Engineer: The target is 5-formyltetrahydrofolate cyclo-ligase from Sphingomonas: MAVPSPSPVADKQALRAAMRERRRAYAASLSHDTRLALEQALVETAAPLLLSARVVAGYQPMKDEMSVLPLLAAAEQRGLVTALPAFAARDARMSFRAGPPLDPGPWGILQPAPEAPTVAPDLVIVPLLAIDRRGNRIGMGKGHYDRALPGLREEGARLIGAGWAFQRVAEPIAADPWDVPLDGFLSPEGLEEFKR

The starting design is a 77-residue minibinder: MDRKTEKKVIEFAFKIAEKYIDLPPEEQKKKRKEEFKKFYEEQLKDLGVPEEEAKKVIDKYRPQLQNVAQVKKALRR

Here is the predicted structure of the unmutated complex.
């Protein structure tokens, strides 16, 4: 039963595909009411993060993703600035704008309007397909967050992954030396902070 | 359609999602049709926008707009 390990690139692509399908199946299994209850539970588990934040960046959830929009709304009620990813063009680097996500953006994702202020978040909620106990993540494969995270970390932002509870995996995820591990993982079941 | 008009259609669709978020799904669908007819007649017809093109934009973004409307509904408690 000794099988040569596949290459690191092939392993990540296989894991990405498997987790994407698992997330699809999980999200499809949820009733509307259960999904809303889980979204509210996420807000409750995130409360400690909001105590010291000033500018909180989330993400516009796609179909199967855990939505952090209720968390951003709760942050706004506390008087915090909230932000979402925005692209000036399809090949532009990701920025964060403070404003409602009602403008058409690339790939069919609504984003804050171009006239909305660009901001520098000190708490960034990061979407993912999987994250391990060390904060290494598998993303969607487009690299937008991979390119943004080093600068955000350098500026002092806390980087917290978010997702459904099952996306926290037991098996280590292979990481390259330049990858930026996240500081924690937020799900409806709780907030797990990682120590490095 | 141009991007300015597309944004207007998206903003309309969001307003309607918010207005009727508390209704059962079948009633929401009925209200969306009624409101779209007025909006089209008042704001899009004179711009030469095909009715079906506007409907396609609304359908494309409705799931995301519903998510935002649900969040705003939850905040009202």
């Amino acid at each position: 039963m000794a099988v040569p390990s596949p290459s690191p690139v092939a392993d990540k692509q296989a894991l990405r595909a498997a987790m994407r399908e698992r997330r699809r199946a999980y999200a499809a299994s949820l009733s509307h009411d259960t999904r809303l209850a889980l979204e509210q539970a996420l807000v409750e588990t995130a409360a400690p993060l909001l105590l010291s934040a000033r500018v909180v960046a989330g993400y516009q959830p796609m179909k199967d993703e855990m939505s952090v929009l209720p968390l951003l709304a709760a942050a706004e009620q506390r008087g915090l600035v909230t932000a979402l990813p925005a692209f000036a063009a399809r090949d532009a680097r990701m920025s964060f704008r403070a404003g409602p996500p009602l403008d058409p953006g690339p790939w069919g994702i609504l984003q804050p309007a171009p006239e909305a202020p660009t901001v520098a978040p000190d708490l960034v909620i990061v979407p993912l397909l999987a994250i391990d106990r060390r904060g290494n993540r598998i993303g969607m494969g487009k690299g937008h967050y991979d390119r943004a995270l080093p600068g955000l970390r350098e500026e002092g932002a806390r980087l917290i992954g978010a997702g459904w509870a099952f996306q926290r995996v037991a098996e280590p995820i292979a990481a390259d030396p330049w990858d930026v591990p996240l500081d924690g993982f937020l799900s409806p079941e709780g907030l797990e902070e990682f120590k490095r | 359609m141009d991007r300015k008009t597309e944004k207007k259609v998206i903003e309309f669709a969001f307003k309607i999602a918010e207005k009727y978020i508390d209704l059962p799904p079948e009633e929401q669908k009925k209200k969306r049709k009624e409101e779209f007819k007025k909006f089209y007649e008042e704001q899009l017809k004179d711009l030469g926008v095909p009715e079906e093109e506007a409907k396609k934009v609304i359908d494309k973004y409705r799931p995301q707009l519903q998510n935002v409307a649900q969040v705003k509904k939850a905040l009202r408690r």

Where does it sit?

Analyst: Binder helix 1 lies against target Leu102, Asp103, Pro104 and Leu110. Helix 3 runs from target Gln60, Gly108 and Leu110 toward a helical surface bearing Leu69, Pro70, Ala73 and Gln77. All structures and binding effects here are computed predictions, not laboratory measurements.

Engineer: Evaluate the first trial against the start: arginine in place of Lys7, lysine in place of Leu47 and alanine in place of Leu75.

Analyst: It is predicted to outperform the start, and all three substitutions carry forward. Arg7 keeps the salt bridge to target Asp103 and adds one to Glu115, plausibly because its broad charged tip spans both. Ala75 trades packing for a backbone hydrogen bond to target Gln77, while position 47 has no lasting contact. None can be credited alone.

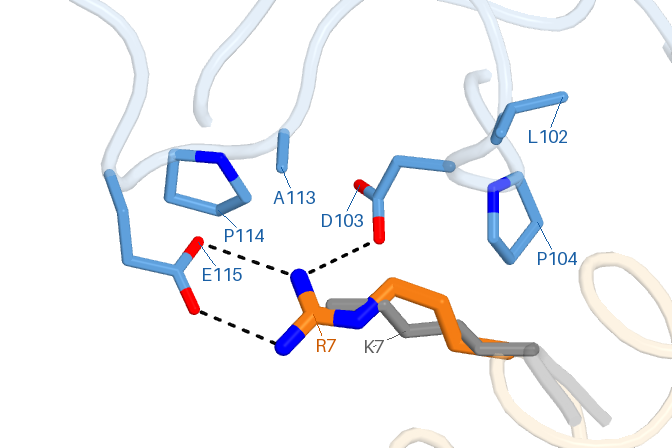
Arginine (orange) in place of binder Lys7 (gray), with target residues including Asp103 and Glu115 in blue. Throughout, dashed lines are the polar contacts of just the one model drawn; the text counts only contacts that most of the models share.

Engineer: How does binding shift, if at all, with lysine in place of Arg7, tyrosine in place of Pro25 and phenylalanine in place of Arg62?

Analyst: Predicted binding hardly shifts, so nothing is kept. Lys7 still pairs with target Asp103 but misses Glu115, suggesting the second bridge is dispensable. Positions 25 and 62 stay off the interface.

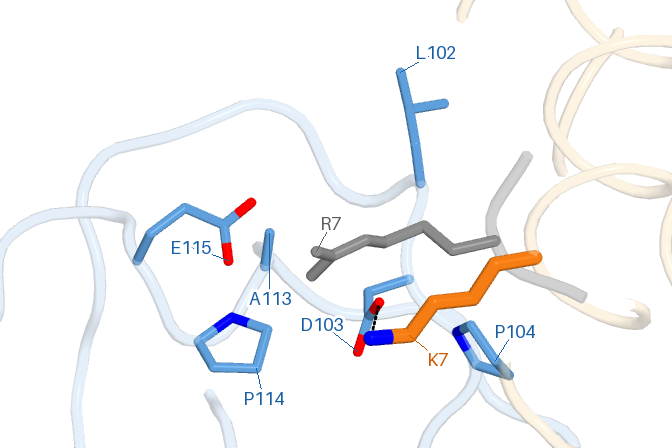
Lysine in place of binder Arg7, near target Asp103, Pro104 and Glu115.

Engineer: True or false: glutamate in place of Tyr61 with methionine in place of Gln64 binds less tightly than the best design so far.

Analyst: True, far less tightly by prediction, and the binder has no reliable placement. Tyr61 had rested against target Gly108 and Leu110, while Gln64 hydrogen-bonded to their backbone and to Gln60. Methionine cannot replace those bonds, and glutamate probably suits that nonpolar patch poorly.

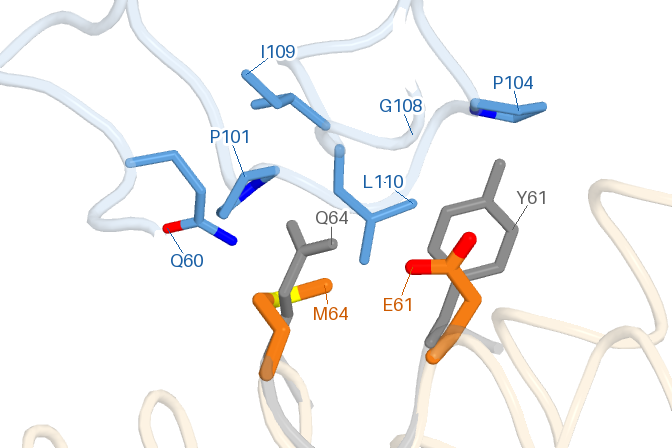
Glutamate and methionine in place of binder Tyr61 and Gln64, overlaid on the earlier pose beside target Gln60, Gly108 and Leu110.

Engineer: Evaluate valine in place of both Glu6 and Ile10, with glutamine in place of Tyr61.

Analyst: It is expected to fall far below the best design so far, with no dependable pose. Glu6 had touched target Pro104, Ile10 had covered Leu102, Pro104 and Leu110, and Tyr61 lay alongside. Shrinking two neighboring side chains may leave that hydrophobic patch poorly covered.

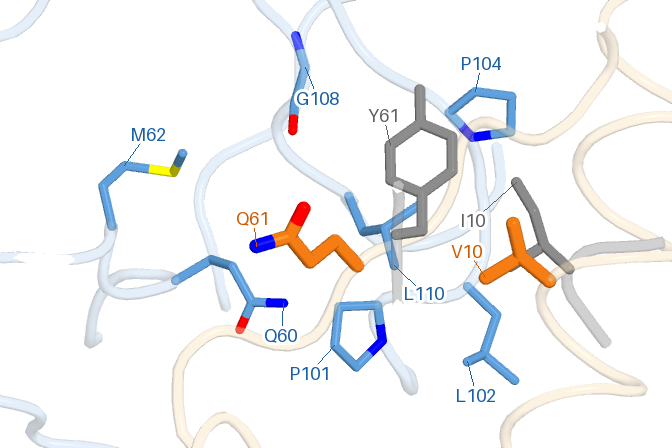
Valine and glutamine in place of binder Ile10 and Tyr61, overlaid on the earlier pose near target Leu102, Pro104 and Leu110.

Engineer: Can you tell me how binding shifts with phenylalanine in place of Lys29 and alanine in place of Val71?

Analyst: It shifts sharply downward in the prediction, leaving the pose uncertain. Val71 had packed against target Leu69 and Pro70, whereas Lys29, in helix 2, had no regular partner. Lost packing or a disturbed binder fold could be responsible; the contacts cannot say which.

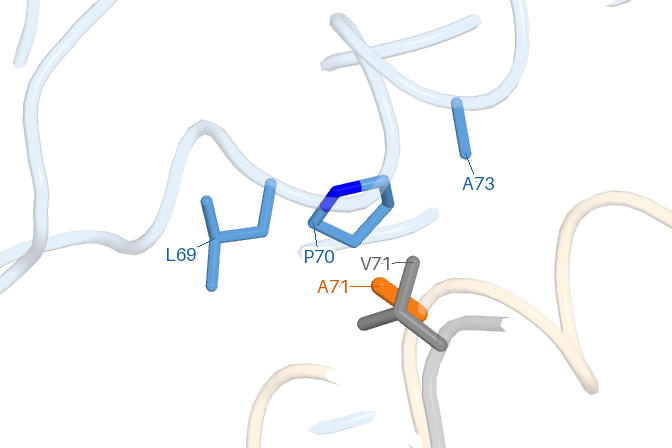
Alanine in place of binder Val71, beside target Leu69, Pro70 and Ala73.

Engineer: True or false: tryptophan in place of Phe14 with lysine in place of Ala75 weakens binding.

Analyst: True, modelled binding is weaker. Trp14 still meets target Leu102, while Lys75 leans on target Gln77 without alanine's backbone hydrogen bond. Extra bulk at either position may be the cost.

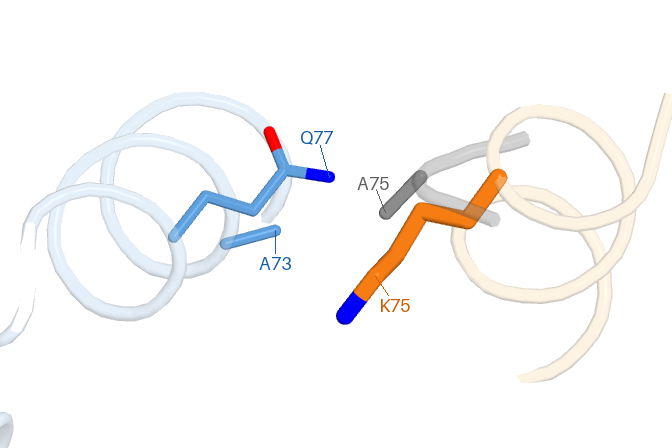
Lysine in place of binder Ala75, near target Ala73 and Gln77.

Engineer: Evaluate lysine in place of both Glu6 and Arg7, with serine in place of Arg76.

Analyst: It is predicted to roughly match the best design so far, which stays. Position 6 touches target Pro104 with either charge, and Lys7 here bridges both Asp103 and Glu115, so either basic residue seems to suit that acidic pair. Position 76, in the binder's tail, remains unengaged.

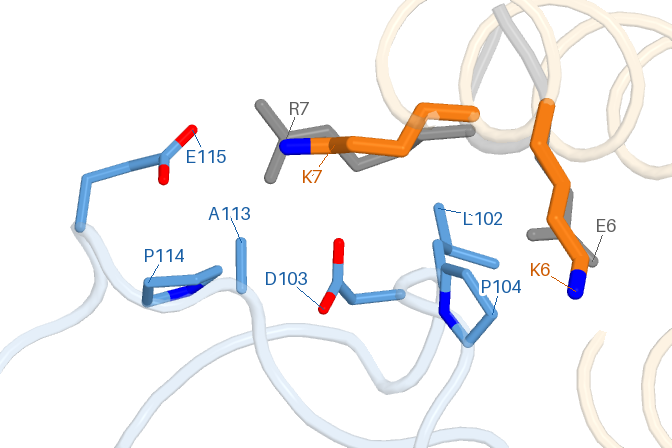
Lysines in place of binder Glu6 and Arg7, near target Asp103, Pro104 and Glu115.

Engineer: What happens to binding with tyrosine in place of Glu6, histidine in place of Tyr61 and serine in place of Val68?

Analyst: Computed binding drops steeply, and the binder moves. His61 sits on target Pro100 and Leu102, away from Gly108 and Leu110. Tyr6 only grazes target Leu102, and Ser68 bonds to the backbone of target Ala98. Binder Ile10 loses target Pro104, and Gln64 loses its bonds to Gln60 and Gly108. The new contacts apparently cannot compensate.

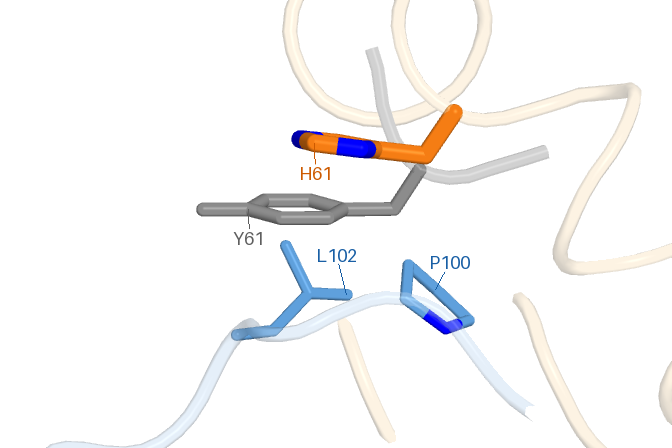
Histidine in place of binder Tyr61, with the old binder overlaid on the new pose near target Pro100 and Leu102.

Engineer: True or false: binding weakens with proline in place of Ile10, valine in place of Asn67 and leucine in place of Val71.

Analyst: True, the predicted loss is large, and no clear pose emerges. Proline probably distorts helix 1 where Ile10 met the target's hydrophobic patch. Asn67 had only brushed the target, and Val71 had rested on its Leu69 and Pro70, but those substitutions may also contribute.

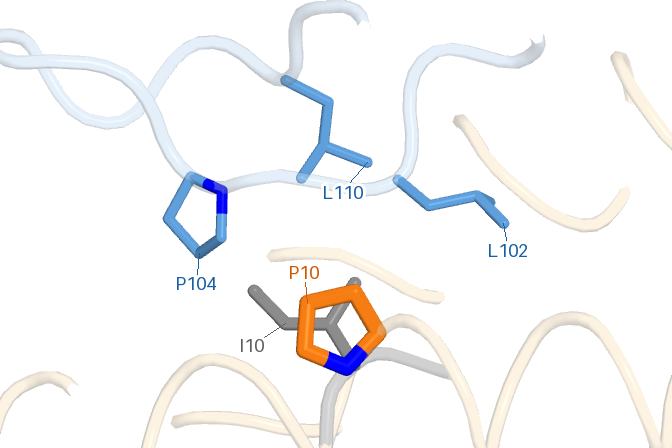
Proline in place of binder Ile10, beside target Leu102, Pro104 and Leu110.

Engineer: Evaluate methionine in place of Gln64, with tyrosine in place of both Val71 and Ala75.

Analyst: It is expected to underperform the best design so far. Met64 lies against target Ile109 and Leu110 but forfeits glutamine's hydrogen bonds. Tyr71 meets target Leu69 and Ala73, and Tyr75 meets Ala73, Glu76 and Gln77 without the backbone bond. Added packing seems a poor exchange for those polar links.

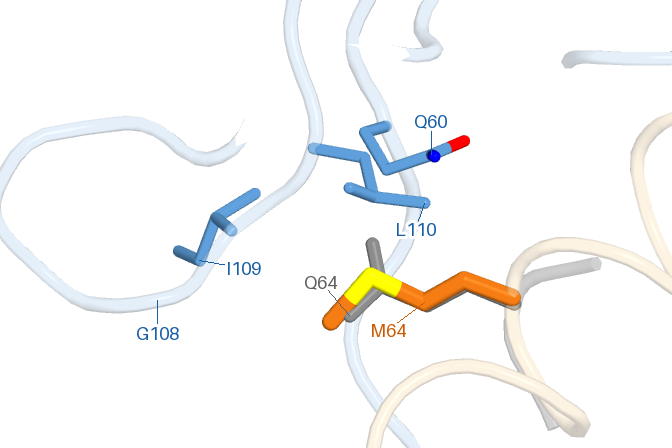
Methionine in place of binder Gln64, near target Gln60, Gly108, Ile109 and Leu110.

Engineer: Does binding shift with threonine in place of Tyr61 and leucine in place of Arg76?

Analyst: It shifts far downward, as modelled. Thr61 keeps target Leu110 but loses Gly108, which binder Lys60 now touches, and binder Arg3 loses a salt bridge to target Asp103. Position 76 stays out of contact, so the missing aromatic ring is the likelier cause.

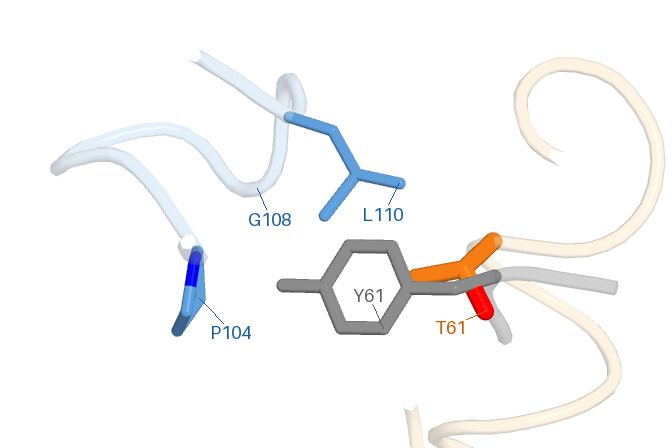
Threonine in place of binder Tyr61, beside target Pro104, Gly108 and Leu110.

Engineer: True or false: glutamine in place of Tyr61, asparagine in place of Val68 and isoleucine in place of Arg76 loosen binding.

Analyst: True, predicted binding is much weaker. Gln61 touches target Leu110 and bonds to the Gly108 backbone. Asn68 gains a hydrogen bond to target Gln60 while binder Gln64 loses its own, and Ile76 finds no steady partner. Polar contacts apparently cannot replace tyrosine's broad face.

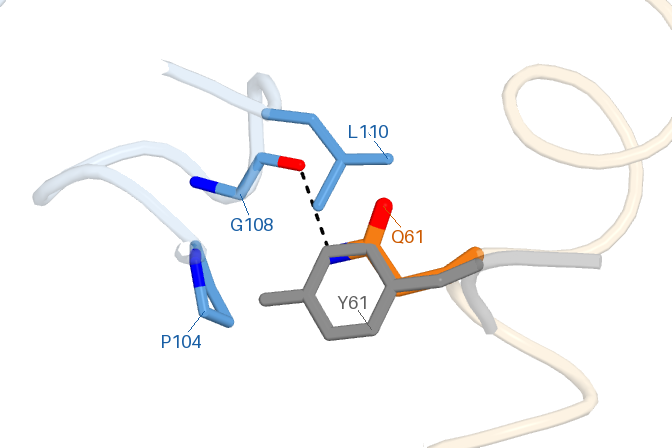
Glutamine in place of binder Tyr61, near target Pro104, Gly108 and Leu110.

Engineer: Evaluate valine in place of Ile10 with phenylalanine in place of Leu65.

Analyst: It is predicted to outperform the best design so far, and both substitutions carry forward. Val10 retains target Leu102, Pro104 and Leu110, and binder Arg7 gains packing against Pro104. Phe65 only skims target Leu110, where leucine had packed, so the contacts do not readily explain the gain.

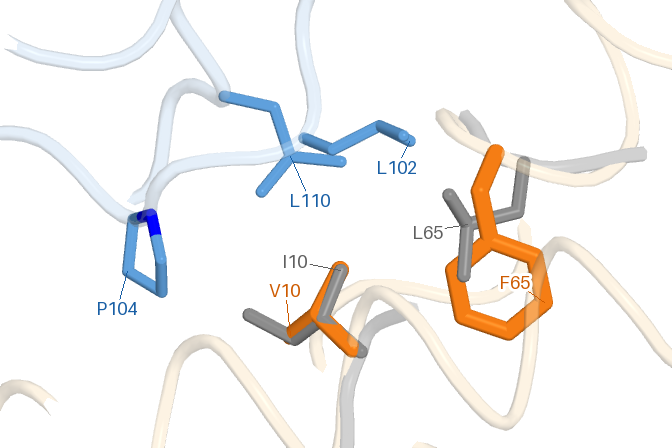
Valine and phenylalanine in place of binder Ile10 and Leu65, near target Leu102, Pro104 and Leu110.

Engineer: How does binding respond to aspartate in place of Glu6 and alanine in place of Val10?

Analyst: It falls sharply in the prediction, with no trustworthy placement. Glu6 had touched target Pro104, and Val10 had covered the hydrophobic patch. Alanine is probably too small for that job, though aspartate may also destabilize the helix.

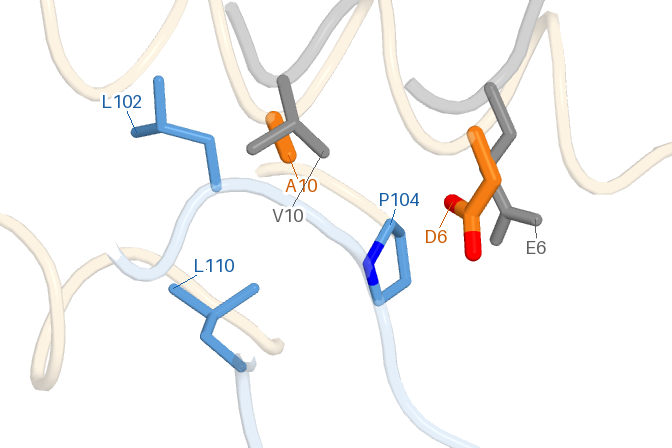
Aspartate and alanine in place of binder Glu6 and Val10, near target Leu102, Pro104 and Leu110.

Engineer: True or false: binding weakens with isoleucine in place of Val10, valine in place of Leu44 and alanine in place of Val71.

Analyst: False; it is predicted to tighten, and all three are kept. Ile10 and Ala71 retain their predecessors' partners, and Val44 stays off the interface. Binder Phe14 gains target Pro101 and Leu110, Arg7 moves its packing to Leu102, and Arg3 loses a bond to Pro104. No substitution is isolated, but Ala71 is tolerated here, so its earlier setback may reflect Phe29 or the different background.

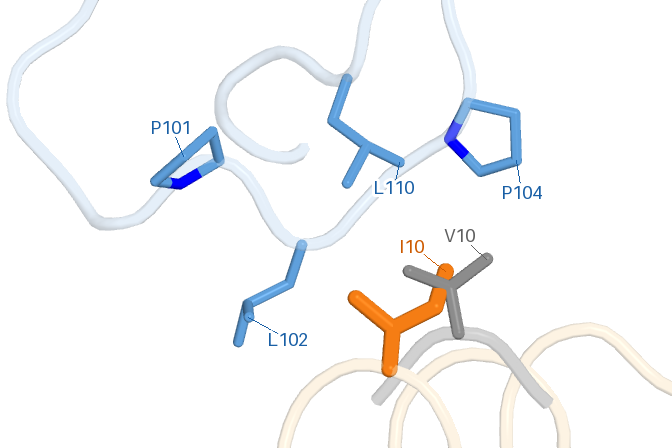
Isoleucine in place of binder Val10, near target Pro101, Leu102, Pro104 and Leu110.

Engineer: Evaluate asparagine in place of Gln70, with leucine in place of both Lys73 and Ala75.

Analyst: It is expected to underperform the best design so far. Position 70 remains marginal, and Leu73 keeps target Leu36. Leu75 adds target Val43 but loses the backbone bond to Gln77. Binder Arg77 gains target Gln40, while binder Arg7 and Ala74 lose Leu102 and Pro70, respectively. Bulk at 75 may again hinder close seating.

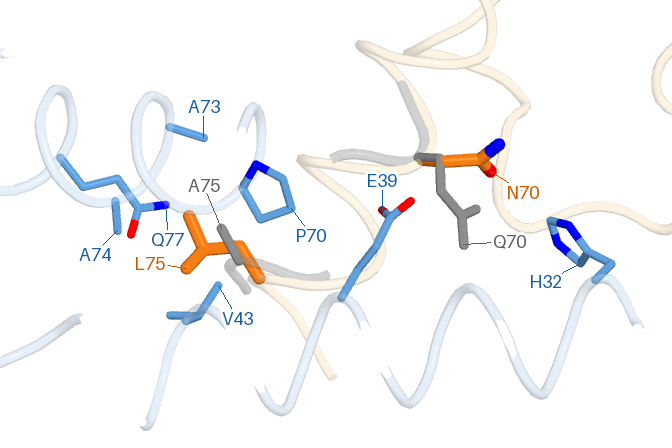
Asparagine and leucine in place of binder Gln70 and Ala75, near target His32, Glu39, Val43 and Gln77.

Engineer: Which design is best overall?

Analyst: The one carrying Arg7, Val44, Lys47, Phe65, Ala71 and Ala75, predicted to bind far better than the start, with a confidently modelled interface: MDRKTERKVIEFAFKIAEKYIDLPPEEQKKKRKEEFKKFYEEQVKDKGVPEEEAKKVIDKYRPQFQNVAQAKKAARR

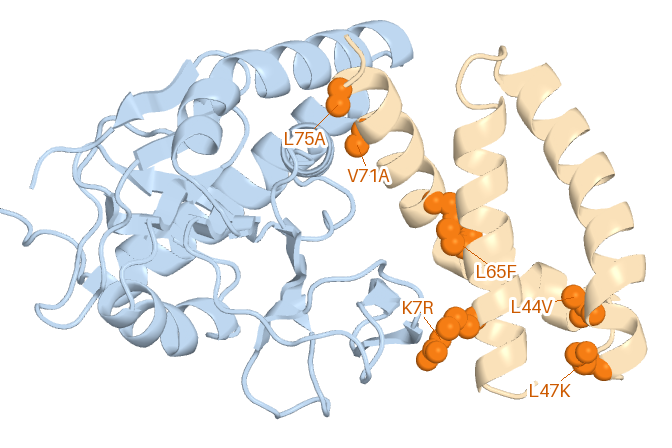
The whole final complex, with the target pale blue, the binder pale orange and side chains that differ from the start as orange spheres.

Engineer: What does this target want from a binder?

Analyst: The predictions favor hydrophobic cover over target Leu102, Pro104 and Leu110, supplied by binder Phe14, Tyr61 and isoleucine or valine at 10. They favor Gln64 for hydrogen bonds to target Gln60 and the Gly108 and Leu110 backbone, and arginine or lysine at 7 facing target Asp103 and Glu115. Against the target's helical surface, they lean toward alanine or valine at 71 and alanine at 75.

Although substitutions always come in groups, the predictions argue against replacing Tyr61, giving up Gln64's hydrogen bonds, putting alanine or proline at 10, and adding bulk at 71 or 75.